# Antibody Fv variants against an ArsR family regulator

The target was a DNA-binding transcriptional regulator of the ArsR family, from Sphingomonadaceae.

Target sequence: MKNEMIAVVDRASAFLKALSGRSRFLLLCHLLDGEKSVGELARLTEARDTAVSQQLALLRREGMVAARRDGQMIFYTLASEEARQMLEAMYDLFYKQDAAEVQQVQEAIPA

Starting Fv: VH: EVTLKESGPALVKPTQTLTLTCTFSGFSMDTFGLGVGWIRQPPGKALEWLANINKDDDKRYNPSLKNRLTISKDTSKNQVVLTMTNMDPVDTATYYCARMKFTRFDVWGQGTMVTVSS VL: DIQMTQSPSSLSASVGDRVTITCLASEDILFRLAWYQQKPGKAPKLLIYATNKLQSGVPSRFSGSGSGTDYTLTISSLQPEDFATYYCQQSLFFPWTFGGGTKVEIK

Predicted structure:
């Protein structure tokens, strides 16, 4: 039981570290609404194609994304169900919570 | 309450261009994770995905329609427009627009029947 | 393109029955599967997304399961209002594709 909990904690910690980089996180967020090419992701993140390609290769090795080839283009999608669920949950949590908390703070702060 | 409504002609002649407008309310396409998609259904047949558009103007089309489709949005009017060229009787179907939340269609319009005949 | 094959194409069942509908993908779709219900003359309604996530407002008698290429929609206790056609849909890669549908008829 104790060893099983440590293994779960270790797996979860490694997973969270894989998601925590800003550029990597942004790439994964842009994949939430479907597959995209390197060029599309580079445009959306305002980064160079080579930098995006290197990040996607790392994410692919970590099992976070999957790729398919269509002619000369490579398209990436989210492959990790855990990543997809986490990213959707964080969107729901931070988007809704930030709006609500900002409203409450503004109303609670004396003029 | 989220709603979507399709509008456009009920009858189109072969070779003509179909233009459909999706007017929606209760959400903004400026919201991350939201978009609009178009799906059609020939009478008595299965659903067929046509196109998507999101806040970043990321557009996706069903390649089986060989560049006949164009999708665009006007976020100030809460509208998404689908244009389909060179209509043929096999394109007779009910056309739906639906809100896309990430990769799922969670709210649908009532649909509009489009008949293509001479 | 990823092909989605539903079975059966139709079935008849009694109120209270457990009903199972199968969706087979031509390749691994990594849990990217949704189920829609369509009643005659109406637009489809989302029931389940991401294989097993119940959409808000959908009765708990609906559930989904599966992995890889094999996915299942289950209605644990069929109700009269469940007369409809059910469609699966993959969203892993474009074009997004639907199954051919399963018509459920209530005796």
């Amino acid at each position: 039981m104790k060893n099983e909990m440590i293994a779960v904690v270790d797996r979860a910690s490694a997973f969270l570290k894989a998601l925590s980089g800003r550029s990597r996180f942004l790439l994964l967020c842009h994949l939430l609404d479907g597959e995209k090419s390197v060029g599309e992701l580079a445009r959306l993140t305002e980064a160079r194609d080579t930098a995006v390609s290197q990040q996607l290769a790392l994410l692919r090795r970590e099992g976070m994304v999957a790729a398919r080839r269509d002619g000369q283009m490579i398209f990436y999608t989210l492959a990790s169900e855990e990543a997809r669920q986490m990213l959707e949950a964080m969107y729901d949590l931070f988007y809704k919570q930030d709006a609500a908390e900002v409203q409450q703070v503004q109303e609670a702060i004396p003029a | 309450e989220v709603t979507l409504k399709e509008s456009g002609p009920a009858l189109v002649k072969p070779t003509q261009t179909l233009t459909l407008t999706c007017t929606f309310s209760g959400f903004s396409m400026d919201t991350f994770g939201l978009g609009v998609g178009w799906i059609r259904q020939p009478p008595g047949k299965a659903l067929e995905w046509l196109a998507n558009i999101n806040k970043d103007d990321d557009k996706r089309y069903n390649p089986s329609l060989k560049n006949r489709l164009t999708i665009s949005k006007d976020t100030s009017k809460n509208q998404v427009v689908l244009t389909m060229t060179n209509m043929d009787p096999v394109d007779t179907a009910t056309y739906y627009c639906a809100r896309m939340k990430f990769t799922r269609f969670d709210v649908w319009g009532q649909g509009t029947m489009v008949t293509v005949s001479s | 393109d990823i092909q989605m094959t539903q079975s059966p194409s139709s079935l008849s069942a009694s109120v209270g029955d457990r009903v199972t509908i199968t969706c087979l993908a031509s390749e691994d779709i990594l849990f990217r599967l949704a189920w829609y219900q369509q009643k005659p003359g109406k637009a489809p309604k989302l029931l389940i997304y991401a294989t097993n996530k119940l959409q808000s407002g959908v009765p708990s008698r609906f559930s989904g399961s599966g992995s890889g290429t094999d996915y299942t929609l289950t209605i644990s206790s069929l109700q009269p209002e469940d007369f409809a056609t059910y469609y699966c849909q993959q969203s892993l890669f474009f074009p997004w594709t639907f199954g051919g549908g399963t018509k459920v008829e209530i005796k």

The site included helical residues such as L32, E40, R84, E88 and Y91, the strand residues R68 and T77, and loops around D33 and A79. Binder residues carry the label VH or VL, and unlabelled residues belong to the target. Numbering is sequential along each chain, without an antibody scheme.

All structures and binding outcomes here were computed, not measured. Each step was made on, and compared with, the best design so far, called the reference.

## VH R60->Q / VL F93->N

VH R60 formed a salt bridge with E40 and a hydrogen bond to the E35 backbone, while VL F93 lay against E35, R68 and T77. The replacements were expected to leave affinity about intact, and the starting design remained the reference.

The glutamine only grazed E35, and the asparagine kept E35 and R68. The contacts do not explain why the losses cost so little.

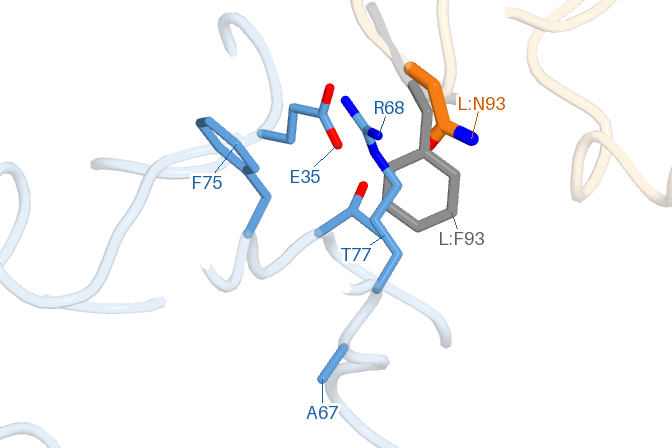
VL F93->N beside E35, R68 and T77, with the old side chain gray, the new one orange and target residues blue. These views use one predicted model apiece and draw its polar contacts as dashes; only those that persist from model to model count as bonds in the text.

## VH M100->Q / VL L92->T

VH M100 scarcely reached D33, and VL L92 met T77 through packing and a backbone hydrogen bond. Introducing both replacements gave a predicted improvement in binding, and the variant became the reference.

VH Q100 hydrogen-bonded to the D33 backbone. VL T92 made only light contact, but VL F31 spread onto L78, A79 and S80. Either the new amide bond or the broader aromatic packing may have helped.

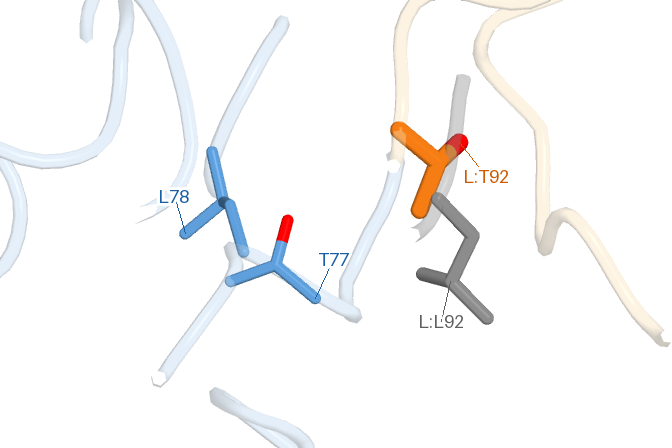
VL L92->T beside T77 and L78.

## VH F102->S / VL R32->Y

VH F102 rested on L32, E88 and Y91, and VL R32 bonded to the target backbone at L31 and L32. Against the reference, the variant roughly tied on predicted affinity and was not kept.

The serine hydrogen-bonded to the L32 backbone, while the tyrosine lay against L78 and bonded to its backbone. These contacts may have offset the lost phenyl ring.

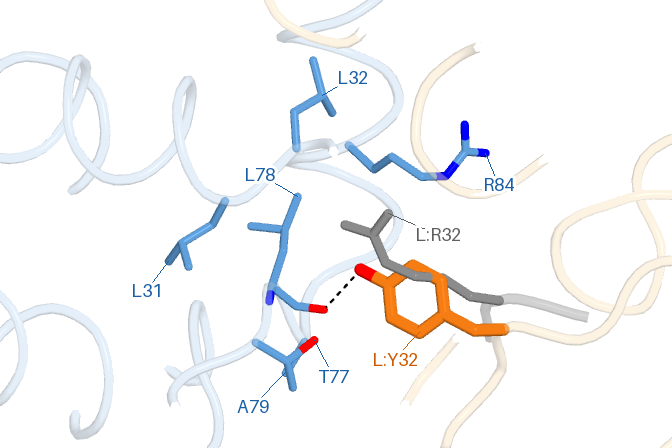
VL R32->Y near L31, L32, L78 and R84.

## VH F32->I / VL F31->Y / VL F93->R

VH F32 contacted C29, H30 and Y91, VL F31 covered L78 through E81 and R84, and VL F93 touched E35 and R68. Modelling suggested poorer binding, and the reference stood.

The isoleucine kept only Y91, the tyrosine merely brushed E81, and the arginine brought positive charge close to R68. Lost packing and repulsion were both plausible causes.

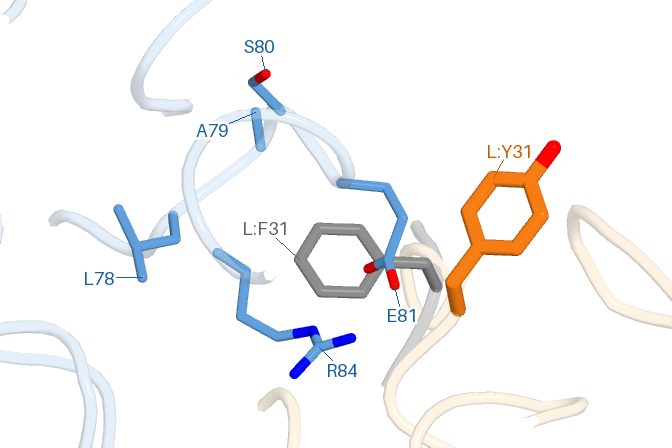
VL F31->Y beside L78, A79, S80, E81 and R84.

## VH F32->Y / VH F102->L

Both phenylalanines touched Y91, with VH F32 also on C29 and H30, and VH F102 on L32 and E88. The replacements yielded a binder predicted to be about equivalent to the reference, which was retained.

The tyrosine held Y91, reached Y95 and hydrogen-bonded to the backbone of C29 and H30. The leucine kept E88 and Y91, so enough packing probably survived.

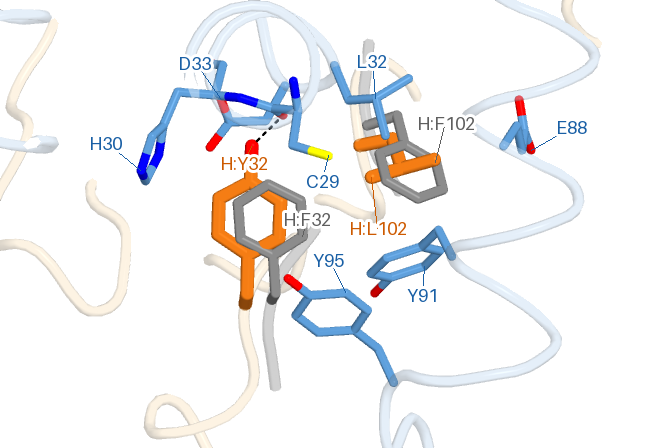
VH F32->Y / VH F102->L among C29, H30, E88, Y91 and Y95.

## VH T103->K / VL Y49->R

VH T103 sat against D33, and the framework residue VL Y49 lightly touched R84. The pair severely compromised predicted affinity and was discarded.

The complex could not be modelled reliably, leaving no new contacts to interpret. Long, positive side chains near R84 might have caused crowding or repulsion.

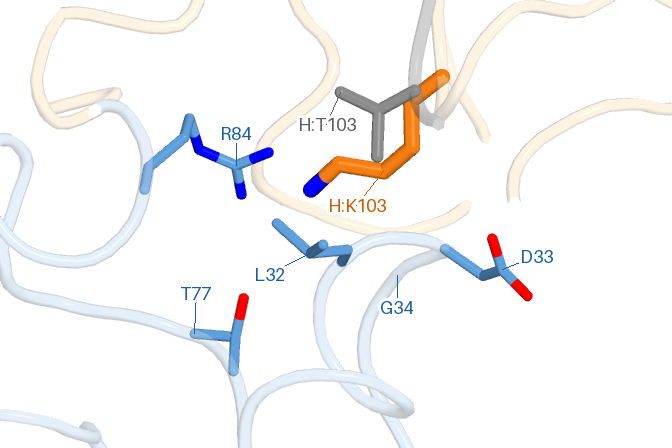
VH T103->K with L32, D33 and R84.

## VH F102->S / VL L30->V

VH F102 lay on L32, E88 and Y91, and VL L30 on A79. These replacements were expected to lower affinity and were not carried forward.

The serine engaged only L32, the valine still touched A79, and VL F31 lost L78. The same serine had appeared in an earlier tie, so the decline may have depended on its partner replacement.

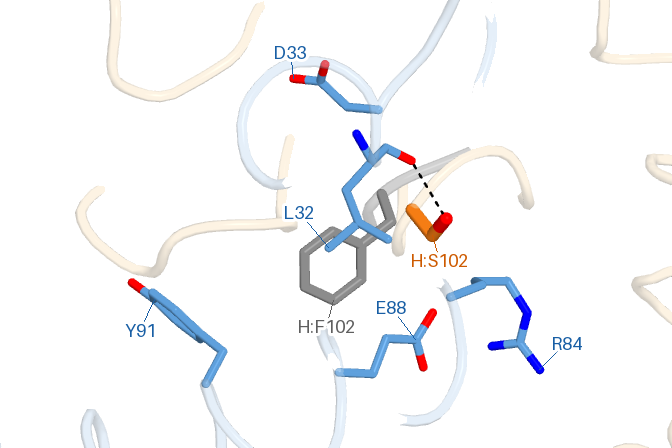
VH F102->S near L32, E88 and Y91.

## VH F102->S / VL F93->Y

Here the ring contacting L32, E88 and Y91 was replaced along with VL F93, which touched E35 and R68. Introducing the pair gave no clear shift in predicted binding, and the reference stayed.

The serine again bonded to the L32 backbone, and the tyrosine lay against R68. A ring at VH 102 appeared dispensable in some combinations.

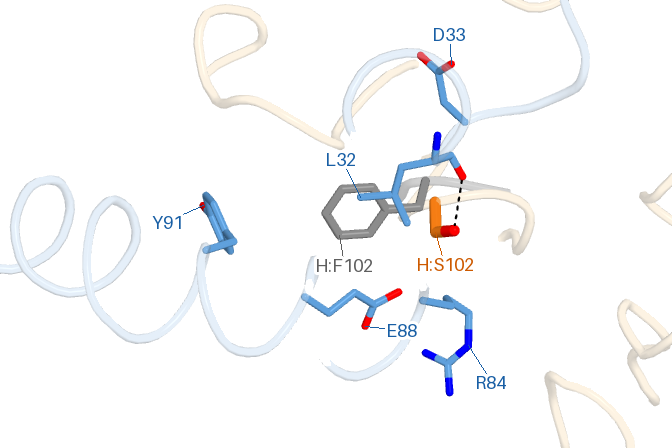
VH F102->S with L32, D33, R84, E88 and Y91.

## VH F102->M / VL F93->Y

The same phenylalanines were replaced, one facing L32, E88 and Y91, the other E35 and R68. The variant finished about level with the reference on computed affinity and was set aside.

Methionine retained L32 and E88, and tyrosine contacted R68 and T77. Both plausibly supplied packing much like that of the original rings.

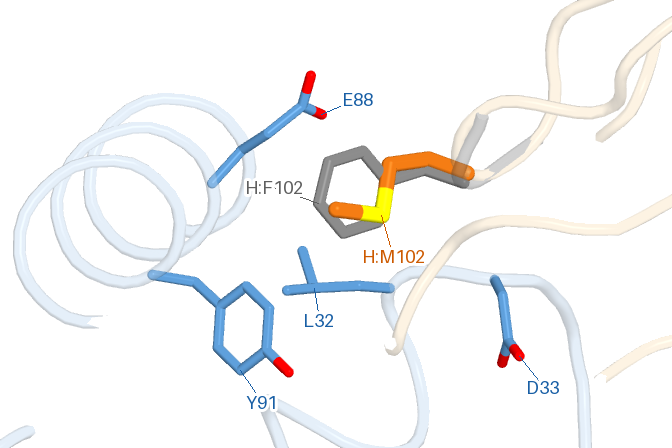
VH F102->M beside L32, E88 and Y91.

## VH G26->W / VH R60->K / VL K53->L

VH G26 had no persistent contact, VH R60 bonded to E35 and E40, and VL K53 touched Q85 near the like charge of R84. Modelling suggested essentially unchanged binding, so the reference held.

In a shifted pose, the tryptophan reached E107, the lysine preserved the E40 salt bridge, and the leucine grazed R84. Gains and losses may have cancelled.

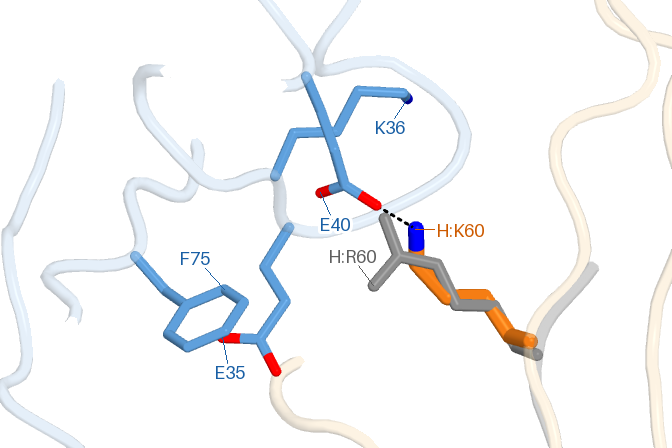
VH R60->K near E35, K36 and E40.

## VH F32->L / VH F102->W / VL F31->Q

VH F32 touched C29, H30 and Y91, VH F102 touched L32, E88 and Y91, and VL F31 covered L78 through E81 and R84. Replacing all three yielded a looser predicted binder, which was dropped.

The pose moved. Although the tryptophan added D33 and a hydrogen bond to E88, the leucine held only Y91 and the glutamine hardly reached E81. The lost packing probably outweighed the additions.

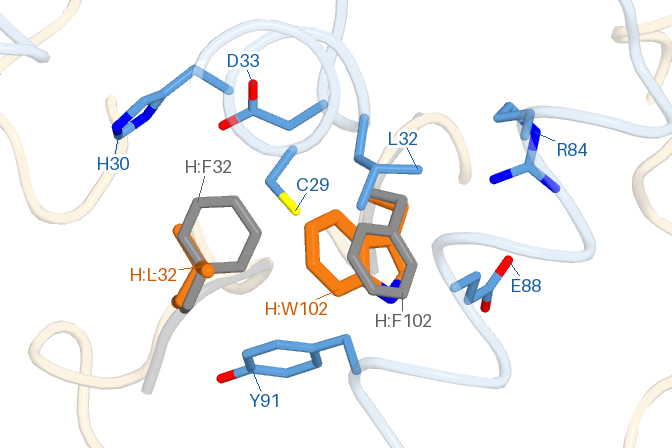
VH F102->W / VH F32->L among C29, H30, L32, E88 and Y91.

## VH D58->I / VL F94->Y

VH D58 lay near the like-charged E40, and VL F94 met E35 through packing and a backbone hydrogen bond. The replacements boosted predicted affinity, and both entered the reference.

VH I58 packed against K36, E40 and L44, whereas VL Y94 reproduced the old contacts. Exchanging a repelled carboxylate for nonpolar contact was the likelier explanation, although neither replacement was tried alone.

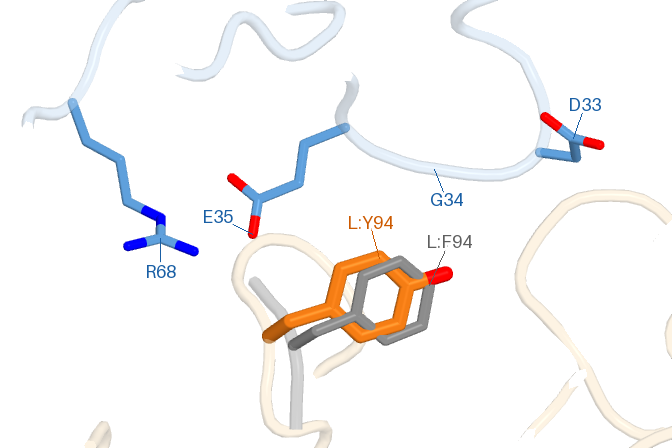
VL F94->Y beside G34, E35 and R68.

## VH F102->Y / VH T103->N / VL R32->Q

VH F102 rested on L32, E88 and Y91, and VH T103 on D33. VL R32 now bonded to T77 and the L31 backbone. The replacements were expected to raise affinity, and the variant became the reference.

The tyrosine kept L32 and E88. VH N103 paired backbone to backbone with L32, VL Q32 bonded to T77 and the L78 backbone, and both hydrogen-bonded to R84. VL K53 also gained a salt bridge with E81 and a bond to Q85. Neutral amides plausibly suited the surroundings of the positive R84, though no single replacement could be credited.

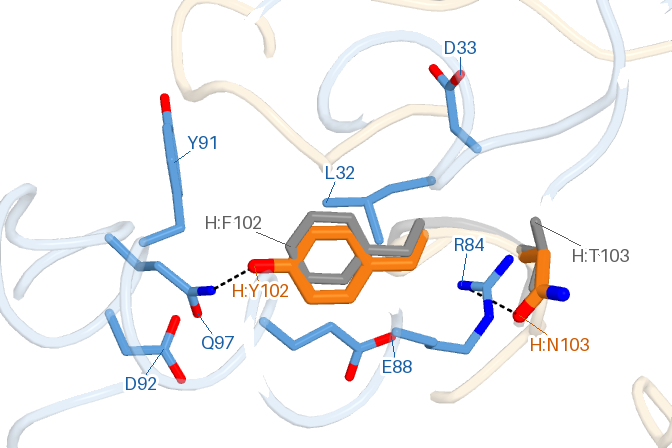
VH F102->Y / VH T103->N near L32, D33, R84 and E88.

## VH N103->S / VH R104->I / VL Y49->P

VH N103 bonded to L32 and R84, VH R104 formed a salt bridge with E88 despite lying near R84, and VL Y49 brushed E88. Introducing these replacements gave a decline in predicted binding, and none was kept.

The serine retained only the R84 bond, and the other two residues made no lasting contact. The salt bridges to E88 and E81 both vanished, which may explain the result. Proline might also have disturbed the framework.

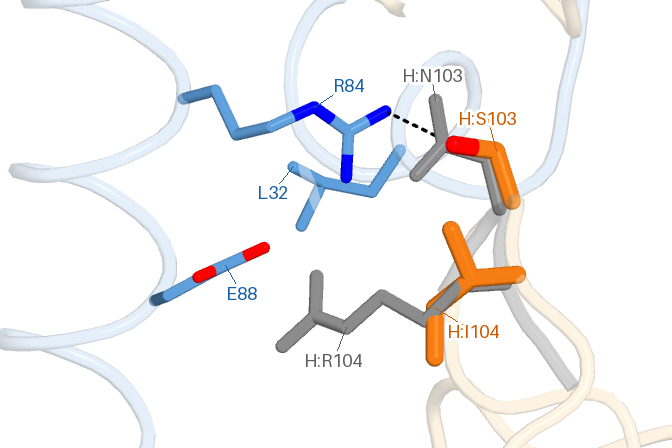
VH N103->S / VH R104->I beside L32, R84 and E88.

## VH R60->K / VH K101->F / VH Y102->M

VH R60 engaged E35 and E40, VH K101 had no stable contact, and VH Y102 touched L32 and E88. The variant roughly tied with the reference on modelled affinity and did not displace it.

Lysine kept the E40 salt bridge, and both new nonpolar residues reached Y91. VH N103 lost its bonds to L32 and R84, perhaps cancelling the added packing.

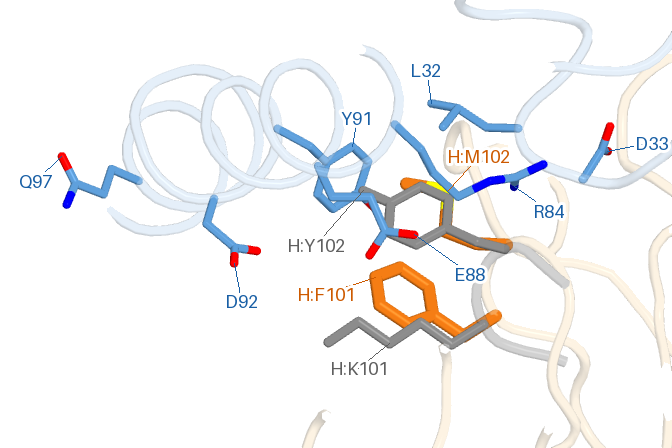
VH Y102->M / VH K101->F near L32, E88 and Y91.

## VH D56->L / VH R99->V / VL F31->N

VH D56 touched L44, VH R99 made no consistent target contact, and VL F31 covered A79, S80, E81 and R84. Modelling suggested poorer binding, leaving the reference in place.

The leucine kept L44, but neither the valine nor the asparagine held the target, and VH N103 lost its bonds. Removing the VL F31 ring was a likely contributor, though an indirect effect of the valine was possible.

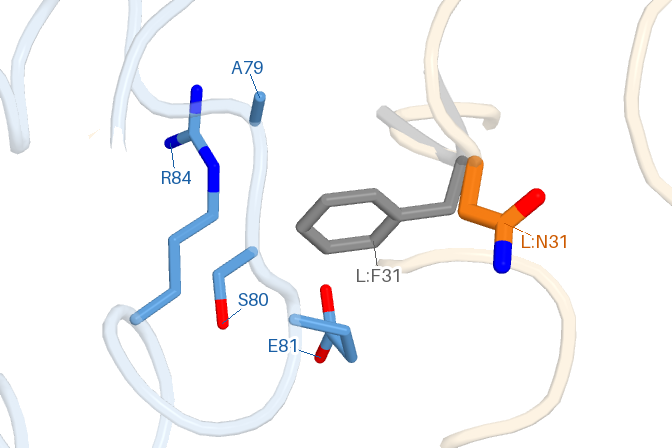
VL F31->N beside A79, S80, E81 and R84.

## The final design

The best design combined VH M100->Q / VL L92->T, VH D58->I / VL F94->Y and VH F102->Y / VH T103->N / VL R32->Q. It was predicted to bind far better than the starting Fv, with a confidently modelled interface.

Final Fv: VH: EVTLKESGPALVKPTQTLTLTCTFSGFSMDTFGLGVGWIRQPPGKALEWLANINKDDIKRYNPSLKNRLTISKDTSKNQVVLTMTNMDPVDTATYYCARQKYNRFDVWGQGTMVTVSS VL: DIQMTQSPSSLSASVGDRVTITCLASEDILFQLAWYQQKPGKAPKLLIYATNKLQSGVPSRFSGSGSGTDYTLTISSLQPEDFATYYCQQSTFYPWTFGGGTKVEIK

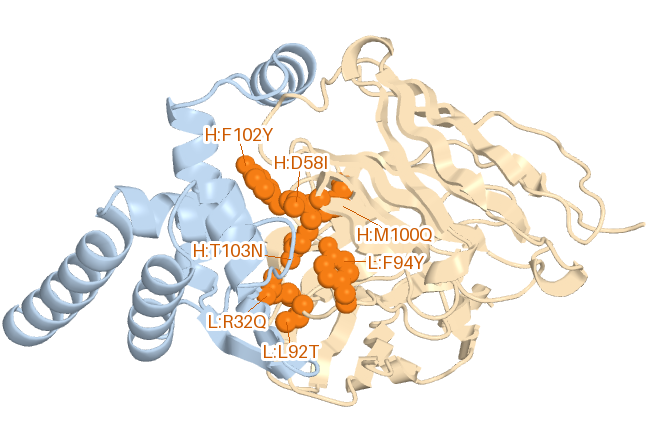
The whole final complex, with the target pale blue, the binder pale orange and side chains that differ from the start as orange spheres.

## What this target wants from a binder

The predictions favored aromatic packing at two patches: phenylalanine at VL 31 over A79 to E81, and phenylalanine or tyrosine at VH 32 against Y91. Every variant that departed from these fared worse, though always alongside other replacements.

They also favored neutral amides at VH 100, VH 103 and VL 32, which between them bonded to the target backbone, T77 and R84. The preferred design placed a nonpolar side chain at VH 58 near K36 and L44, and positive ones at VH 104 and VL 53 opposite E88 and E81. VH 60, VH 102 and VL 93 accepted varied side chains in several combinations.

The models argued against an acid beside E40, against giving up the E88 salt bridge, and most strongly against adding positive charge at VH 103 and VL 49 together. Because every step combined replacements, each preference for a single position remains an inference.